Biochemist: A lysine on a loop of the target, 2-iminobutanoate/2-iminopropanoate deaminase, sits between the heavy and light chains of an antibody Fv.

The target is: MSSLIRKVISTAKAPGAIGPYSQAVLVDRTLYISGQIGMNPSSGQLVPGGVTEEANQALKNMGEILKAAGCDFTNVVKTTVLLADINDFNTVNEIYKQYFKSSFPARAAYQVAALPKGGRVEIEAVAVQGPLTTA

The starting antibody is: VH: EVQLVQSGAEVKKPGSSVKVSCKASGYDSVNELFSWVRQAPGQGLEWMGEINILNGKAYYAQKFQGRVTITADESTSTAYMELSSLRSEDTAVYYCARYFATDGSVYTYWGQGTLVTVSS VL: NFMLTQPHSVSESPGKTVTISCTRSSGSIGDDPVQWYQQRPGSAPTTVIYRSKKRPSGVPDRFSGSIDSSSNSASLTISGLKTEDEADYYCQSDDSSNNIEVFGGGTKLTVL

How are its variants compared?

Structural biologist: Every structure and outcome is computed, from predicted complexes and their interface scores, rather than measured. Numbering is sequential along each chain. Antibody residues are marked heavy or light; unmarked ones, like that lysine, Lys13, are the target's.

Biochemist: What does the first step, heavy S29A/V30G, do?

Structural biologist: In CDR-H1, heavy Ser29 rests against Val8 and hydrogen-bonds to Ser10, while heavy Val30 pairs with both backbones. The variant is superior by the score and is kept. The serine's bond goes, but the pairing persists and extends to heavy Asn31. Smaller side chains may let the backbones settle together, though neither swap is isolated.

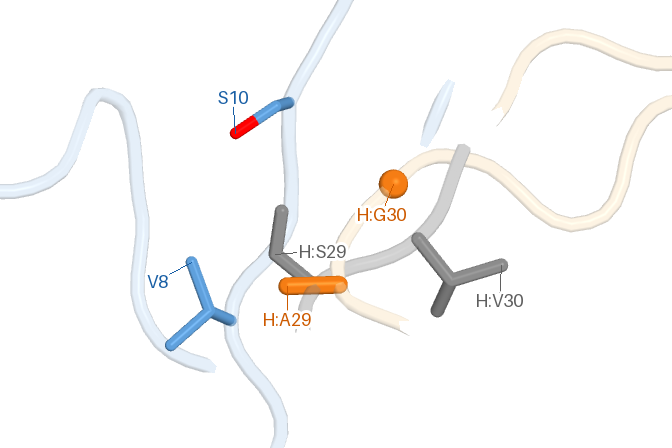
Heavy S29A/V30G, with old side chains gray, new ones orange, and target Val8 and Ser10 blue. The close-ups each come from a single predicted structure, whose polar contacts are dashed; some don't hold up in repeat predictions, and the text doesn't count them.

Biochemist: And heavy N52L?

Structural biologist: Heavy Asn52, in CDR-H2, hydrogen-bonds to the backbone of Lys67 and Ala68 near a helix end. Leucine is far inferior by the score, and no reliable pose emerges. Its side chain cannot make those bonds, which probably explains the loss.

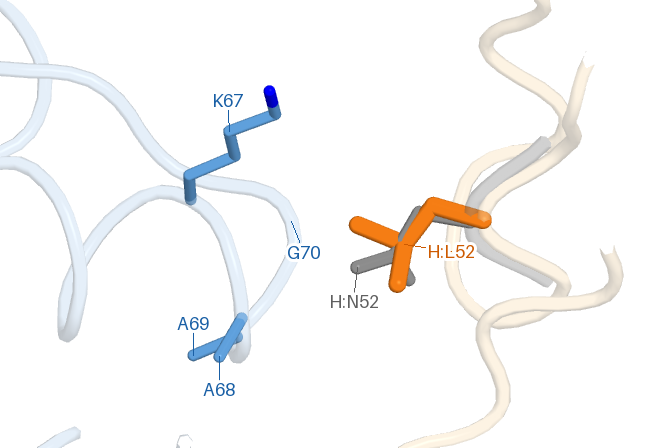
Heavy N52L beside target Lys67 through Gly70.

Biochemist: What about heavy N31R/N55S?

Structural biologist: Heavy Asn31 pairs with Ser10's backbone and touches Ala68; heavy Asn55 bonds to Gly70's backbone. By the score this is far inferior, with no trustworthy placement. Arginine may be too bulky, or serine too short.

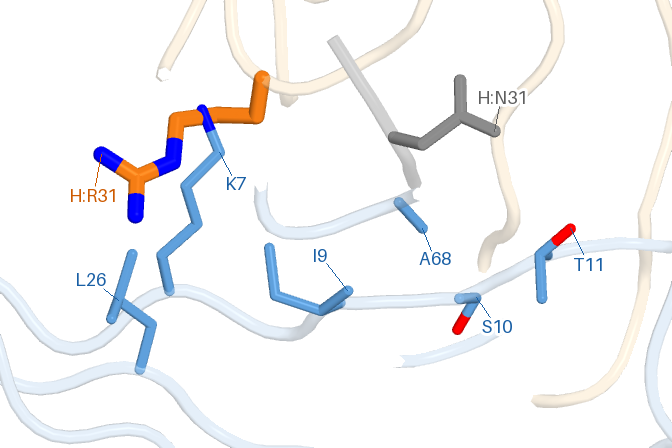
Heavy N31R, laid onto the earlier pose, near target Ser10, Thr11 and Ala68.

Biochemist: How does light V34N fare?

Structural biologist: Light Val34, in CDR-L1, has no consistent target contact. Asparagine is inferior by the score. It merely grazes Ser42, so the contacts don't explain the drop.

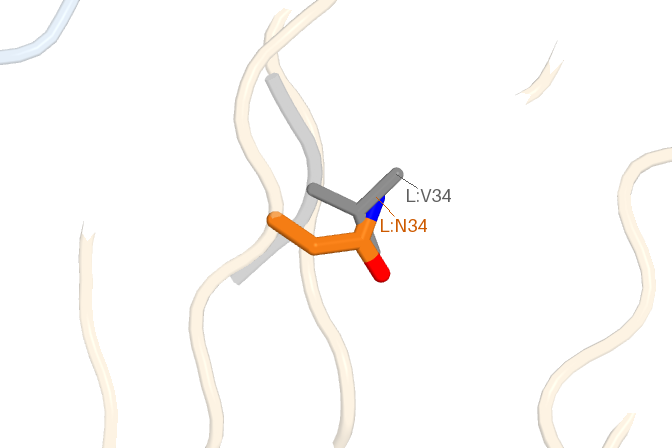
Light V34N, with no target residue close enough to draw.

Biochemist: Suppose heavy E32Y comes with light P33N?

Structural biologist: Heavy Glu32 forms a salt bridge with Lys7, and light Pro33 lies against Pro41. The pair is far inferior by the score, leaving the pose uncertain. Lost charge pairing, added bulk or a loop loosened without proline could each contribute.

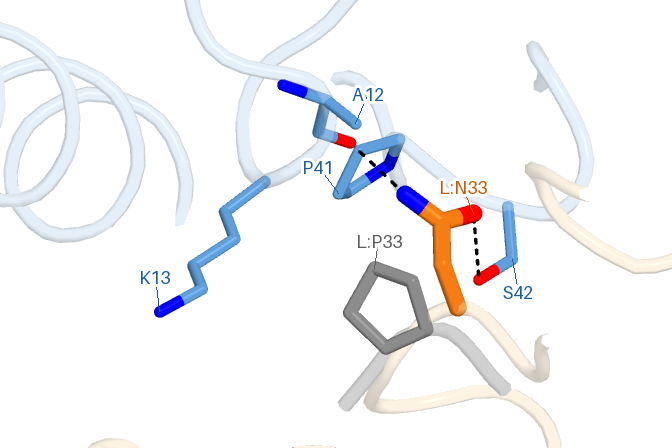
Light P33N near target Lys13 and Pro41.

Biochemist: And heavy L54Y/Y99E?

Structural biologist: Heavy Leu54 touches Ala69, while heavy Tyr99, in CDR-H3, only brushes Lys13. Far superior by the score, this becomes the best design so far. Heavy Tyr54 hydrogen-bonds to Lys7 and meets Ala69, Gly70 and Gln129. Heavy Glu99 bonds to Thr11 and Ala12's backbone. Either could help, apparently outweighing bonds lost elsewhere to Ser10 and Glu64.

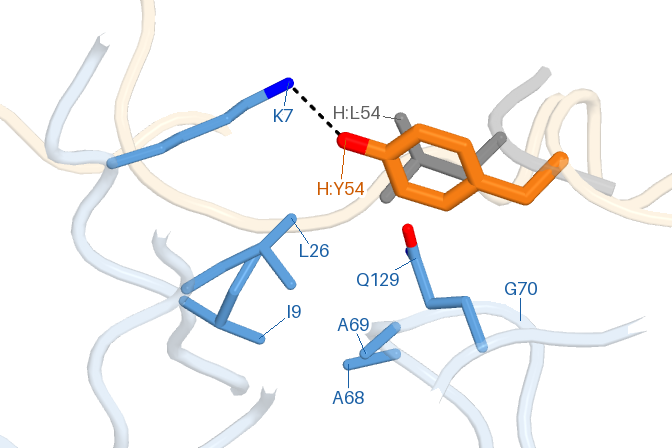
Heavy L54Y among target Lys7, Ala69, Gly70 and Gln129.

Biochemist: What happens with light G30L?

Structural biologist: Light Gly30 bonds to Asn40 through its backbone. Leucine is superior by the score and carries forward. It keeps that bond and lays its side chain against Asn40, while light Arg51 gains contact with Pro41, suggesting a snugger fit on this target loop.

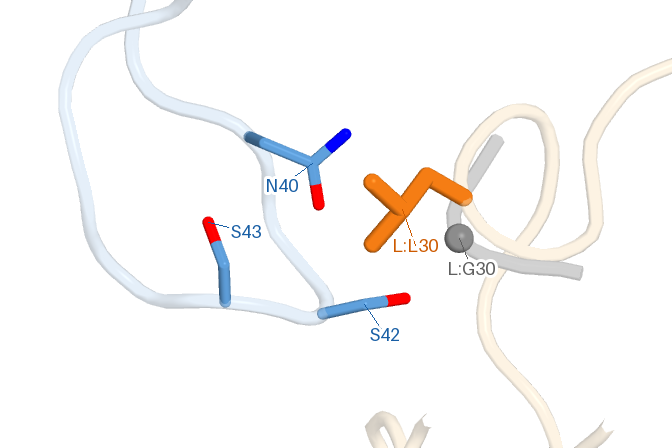
Light G30L beside target Asn40, Ser42 and Ser43.

Biochemist: What if heavy E99Y restores the tyrosine?

Structural biologist: Heavy Glu99 holds Thr11 and Ala12, and the reversal is inferior by the score. Tyrosine gives up those bonds and just skims Lys13. This isolates glutamate's contribution: its carboxylate probably suits the loop's hydrogen-bond donors better than a ring does.

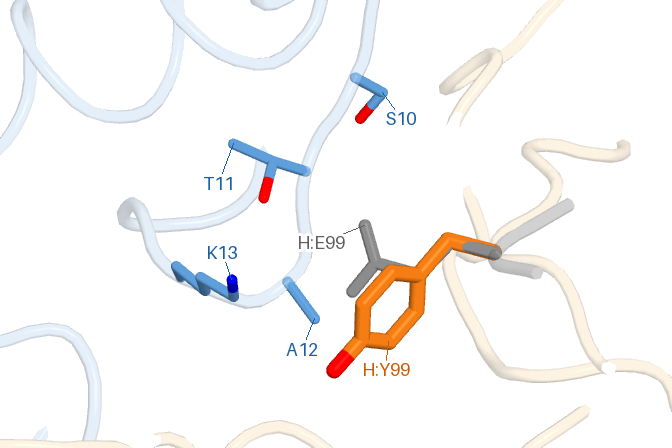
Heavy E99Y facing target Ser10 through Lys13.

Biochemist: How about heavy E32I?

Structural biologist: In the best design so far, heavy Glu32 only grazes Lys7 and Ala68. By the score, isoleucine is inferior. It pairs with Ala68's backbone and contacts Ala69 and Gly70, but heavy Gly30 loses its bonds to Val8 and Ser10, and heavy Asn52 its bond to Lys67. The local gain seems to pull its neighbours out of place.

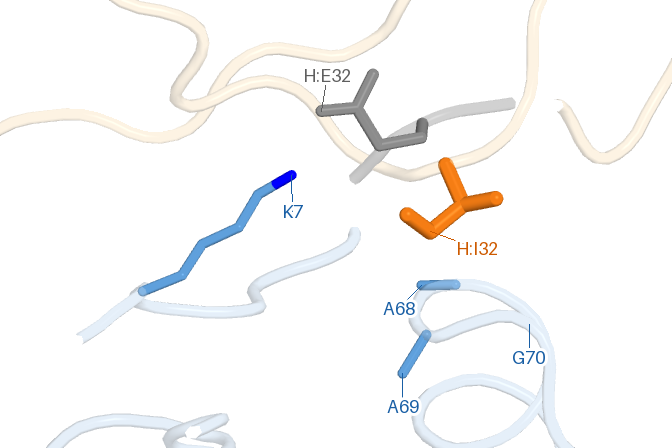
Heavy E32I near target Lys7 and Ala68 through Gly70.

Biochemist: And heavy Y54T?

Structural biologist: Heavy Tyr54 now bonds to Lys7 and leans on Leu26, Ala69 and Gln129. Threonine is about level by the score and isn't adopted. It scarcely reaches Gln129, so the ring's contacts appear dispensable.

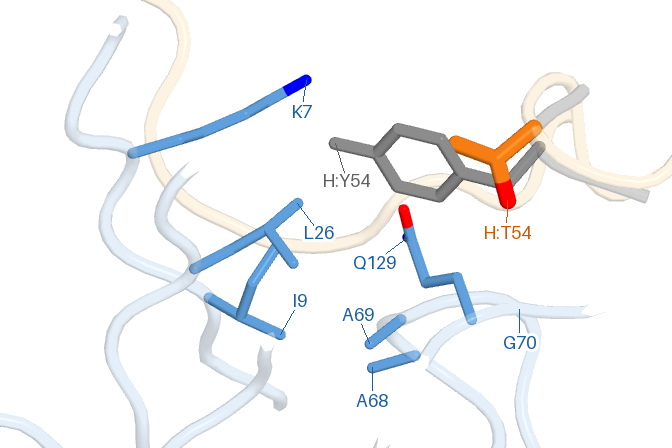
Heavy Y54T among target Lys7, Leu26, Ala69 and Gln129.

Biochemist: What comes of heavy E32N/Y107S?

Structural biologist: Heavy Glu32 still brushes Lys7 and Ala68; heavy Tyr107 makes no lasting contact. The score is essentially unchanged, so the best design so far stands. Heavy Asn32 bonds to Ala68's backbone without evident benefit, and heavy Ser107 stays unengaged.

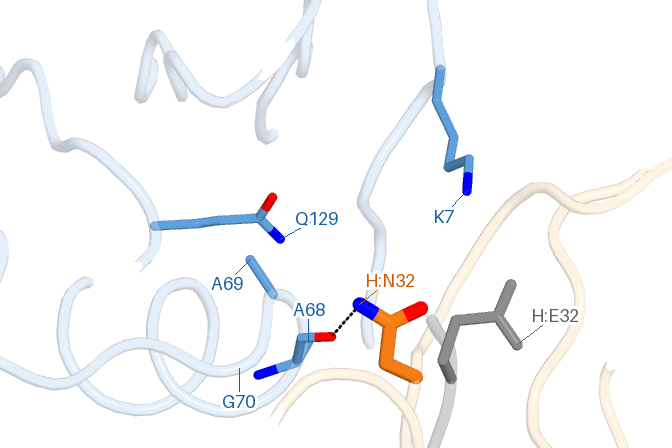
Heavy E32N near target Lys7 and Ala68.

Biochemist: And heavy N31R with light R51W?

Structural biologist: Heavy Asn31 contacts Ser10 and Ala68. Light Arg51, in CDR-L2, bonds to the backbones of Thr11, Ala12 and Ala14. This step is far inferior by the score and yields no dependable pose. Tryptophan probably cannot reproduce arginine's spread of bonds, but heavy N31R appeared in an earlier setback too, so blame is unclear.

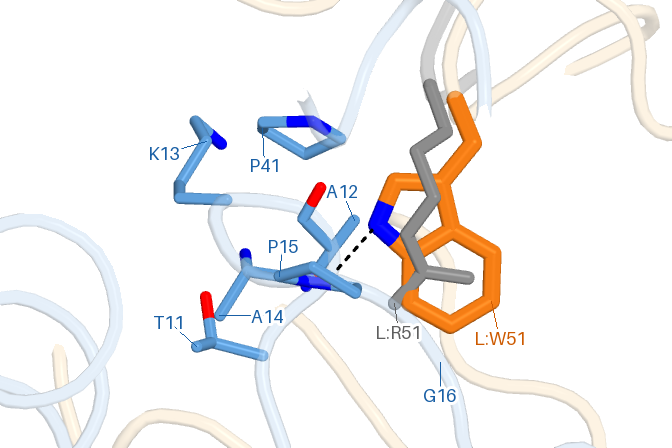
Light R51W beside target Thr11 through Gly16, and Pro41.

Biochemist: What does heavy G30V/E99F do?

Structural biologist: Heavy Gly30 pairs with Val8 and Ser10, and heavy Glu99 with Thr11 and Ala12. The result is far inferior by the score. Heavy Val30 has no stable contact, and heavy Phe99 hardly reaches Ala12. Losing both holds on one target segment is the likely cause, though valine did allow the pairing in the starting design.

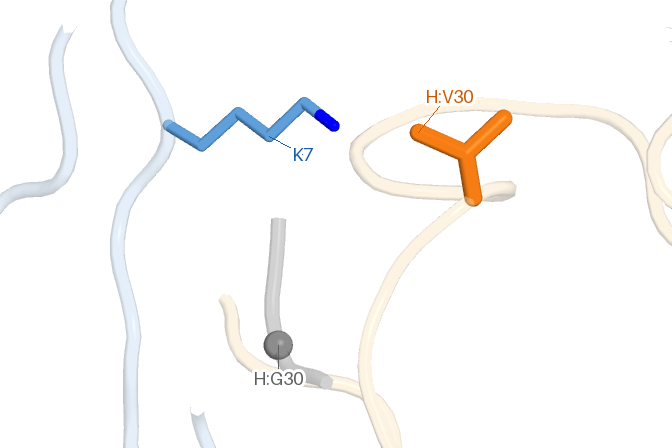
Heavy G30V near target Lys7, with the old binder laid onto the new pose.

Biochemist: How about heavy E32N/L33R/Y54L/T102V?

Structural biologist: Heavy Glu32 skims Lys7 and Ala68, heavy Leu33 touches Lys67, heavy Tyr54 spans Lys7, Leu26, Ala69 and Gln129, and heavy Thr102 has no regular partner. The combination is superior by the score and is kept. Heavy Asn32 bonds to Ala68's backbone, heavy Leu54 touches Ala69, and heavy Val102 remains unengaged. Heavy Asn31 gains bonds with Ser10 and Thr11, so CDR-H1 may sit better. Yet heavy Arg33 brings positive charge near Lys13, and heavy Glu50 loses its salt bridge with Lys67. No single swap earns the credit.

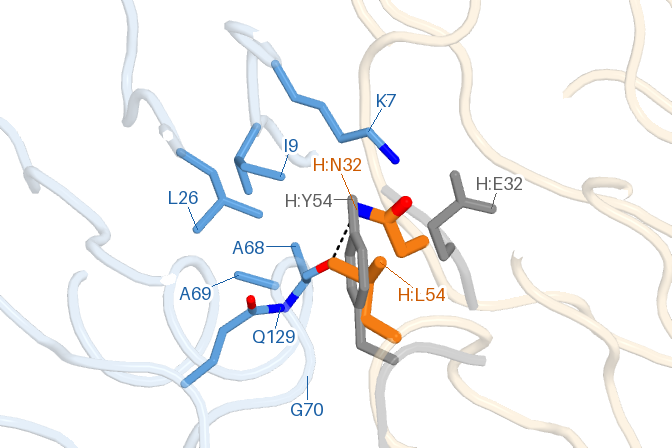
Heavy E32N/Y54L near target Lys7, Ala68, Ala69 and Gln129.

Biochemist: And heavy D28E/V106L?

Structural biologist: Heavy Asp28 grazes Lys7, and heavy Val106 rests on Ser10 and Thr11. By the score, the pair is far inferior. Heavy Glu28 finds no steady partner. Heavy Leu106 also reaches Ala12, but heavy Glu99 loses its bond to Thr11 and heavy Asn32 its backbone pairing with Ala68. The larger leucine may act as a wedge, though it isn't tested alone.

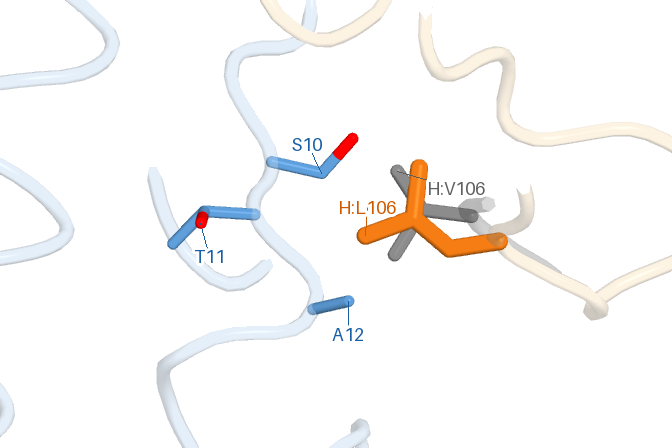
Heavy V106L against target Ser10, Thr11 and Ala12.

Biochemist: Which design is best overall?

Structural biologist: The one carrying heavy S29A/V30G/E32N/L33R/Y99E/T102V and light G30L. It is far superior to the start by the score, with a confidently predicted interface.

Its sequence is: VH: EVQLVQSGAEVKKPGSSVKVSCKASGYDAGNNRFSWVRQAPGQGLEWMGEINILNGKAYYAQKFQGRVTITADESTSTAYMELSSLRSEDTAVYYCAREFAVDGSVYTYWGQGTLVTVSS VL: NFMLTQPHSVSESPGKTVTISCTRSSGSILDDPVQWYQQRPGSAPTTVIYRSKKRPSGVPDRFSGSIDSSSNSASLTISGLKTEDEADYYCQSDDSSNNIEVFGGGTKLTVL

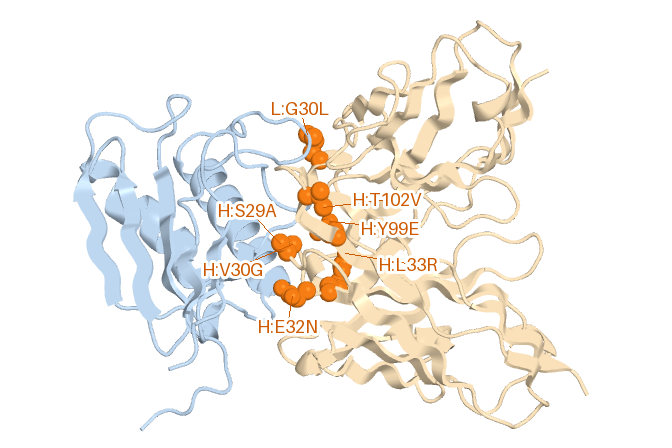
The final complex, target pale blue and binder pale orange, with side chains that differ from the start as orange spheres.

Biochemist: So what does this target want from a binder?

Structural biologist: The predictions favor hydrogen bonds to its exposed backbone. Along Val8 to Ala14, that means small residues at heavy 29 and 30, asparagine at heavy 31, glutamate at heavy 99 and arginine at light 51. From Lys67 to Gly70, it means asparagine at heavy 52, with those at heavy 32 and 55 plausibly helping. Heavy Glu99 and light Asp94 meet Lys13 with negative charge, while light Leu30 and light Pro33 suit the loop at Asn40 and Pro41. Heavy 54 is tolerant.

They disfavor leucine at heavy 52, aromatics at heavy 99, asparagine at light 34, and hydrophobic bulk that gains contact at the expense of neighbouring hydrogen bonds.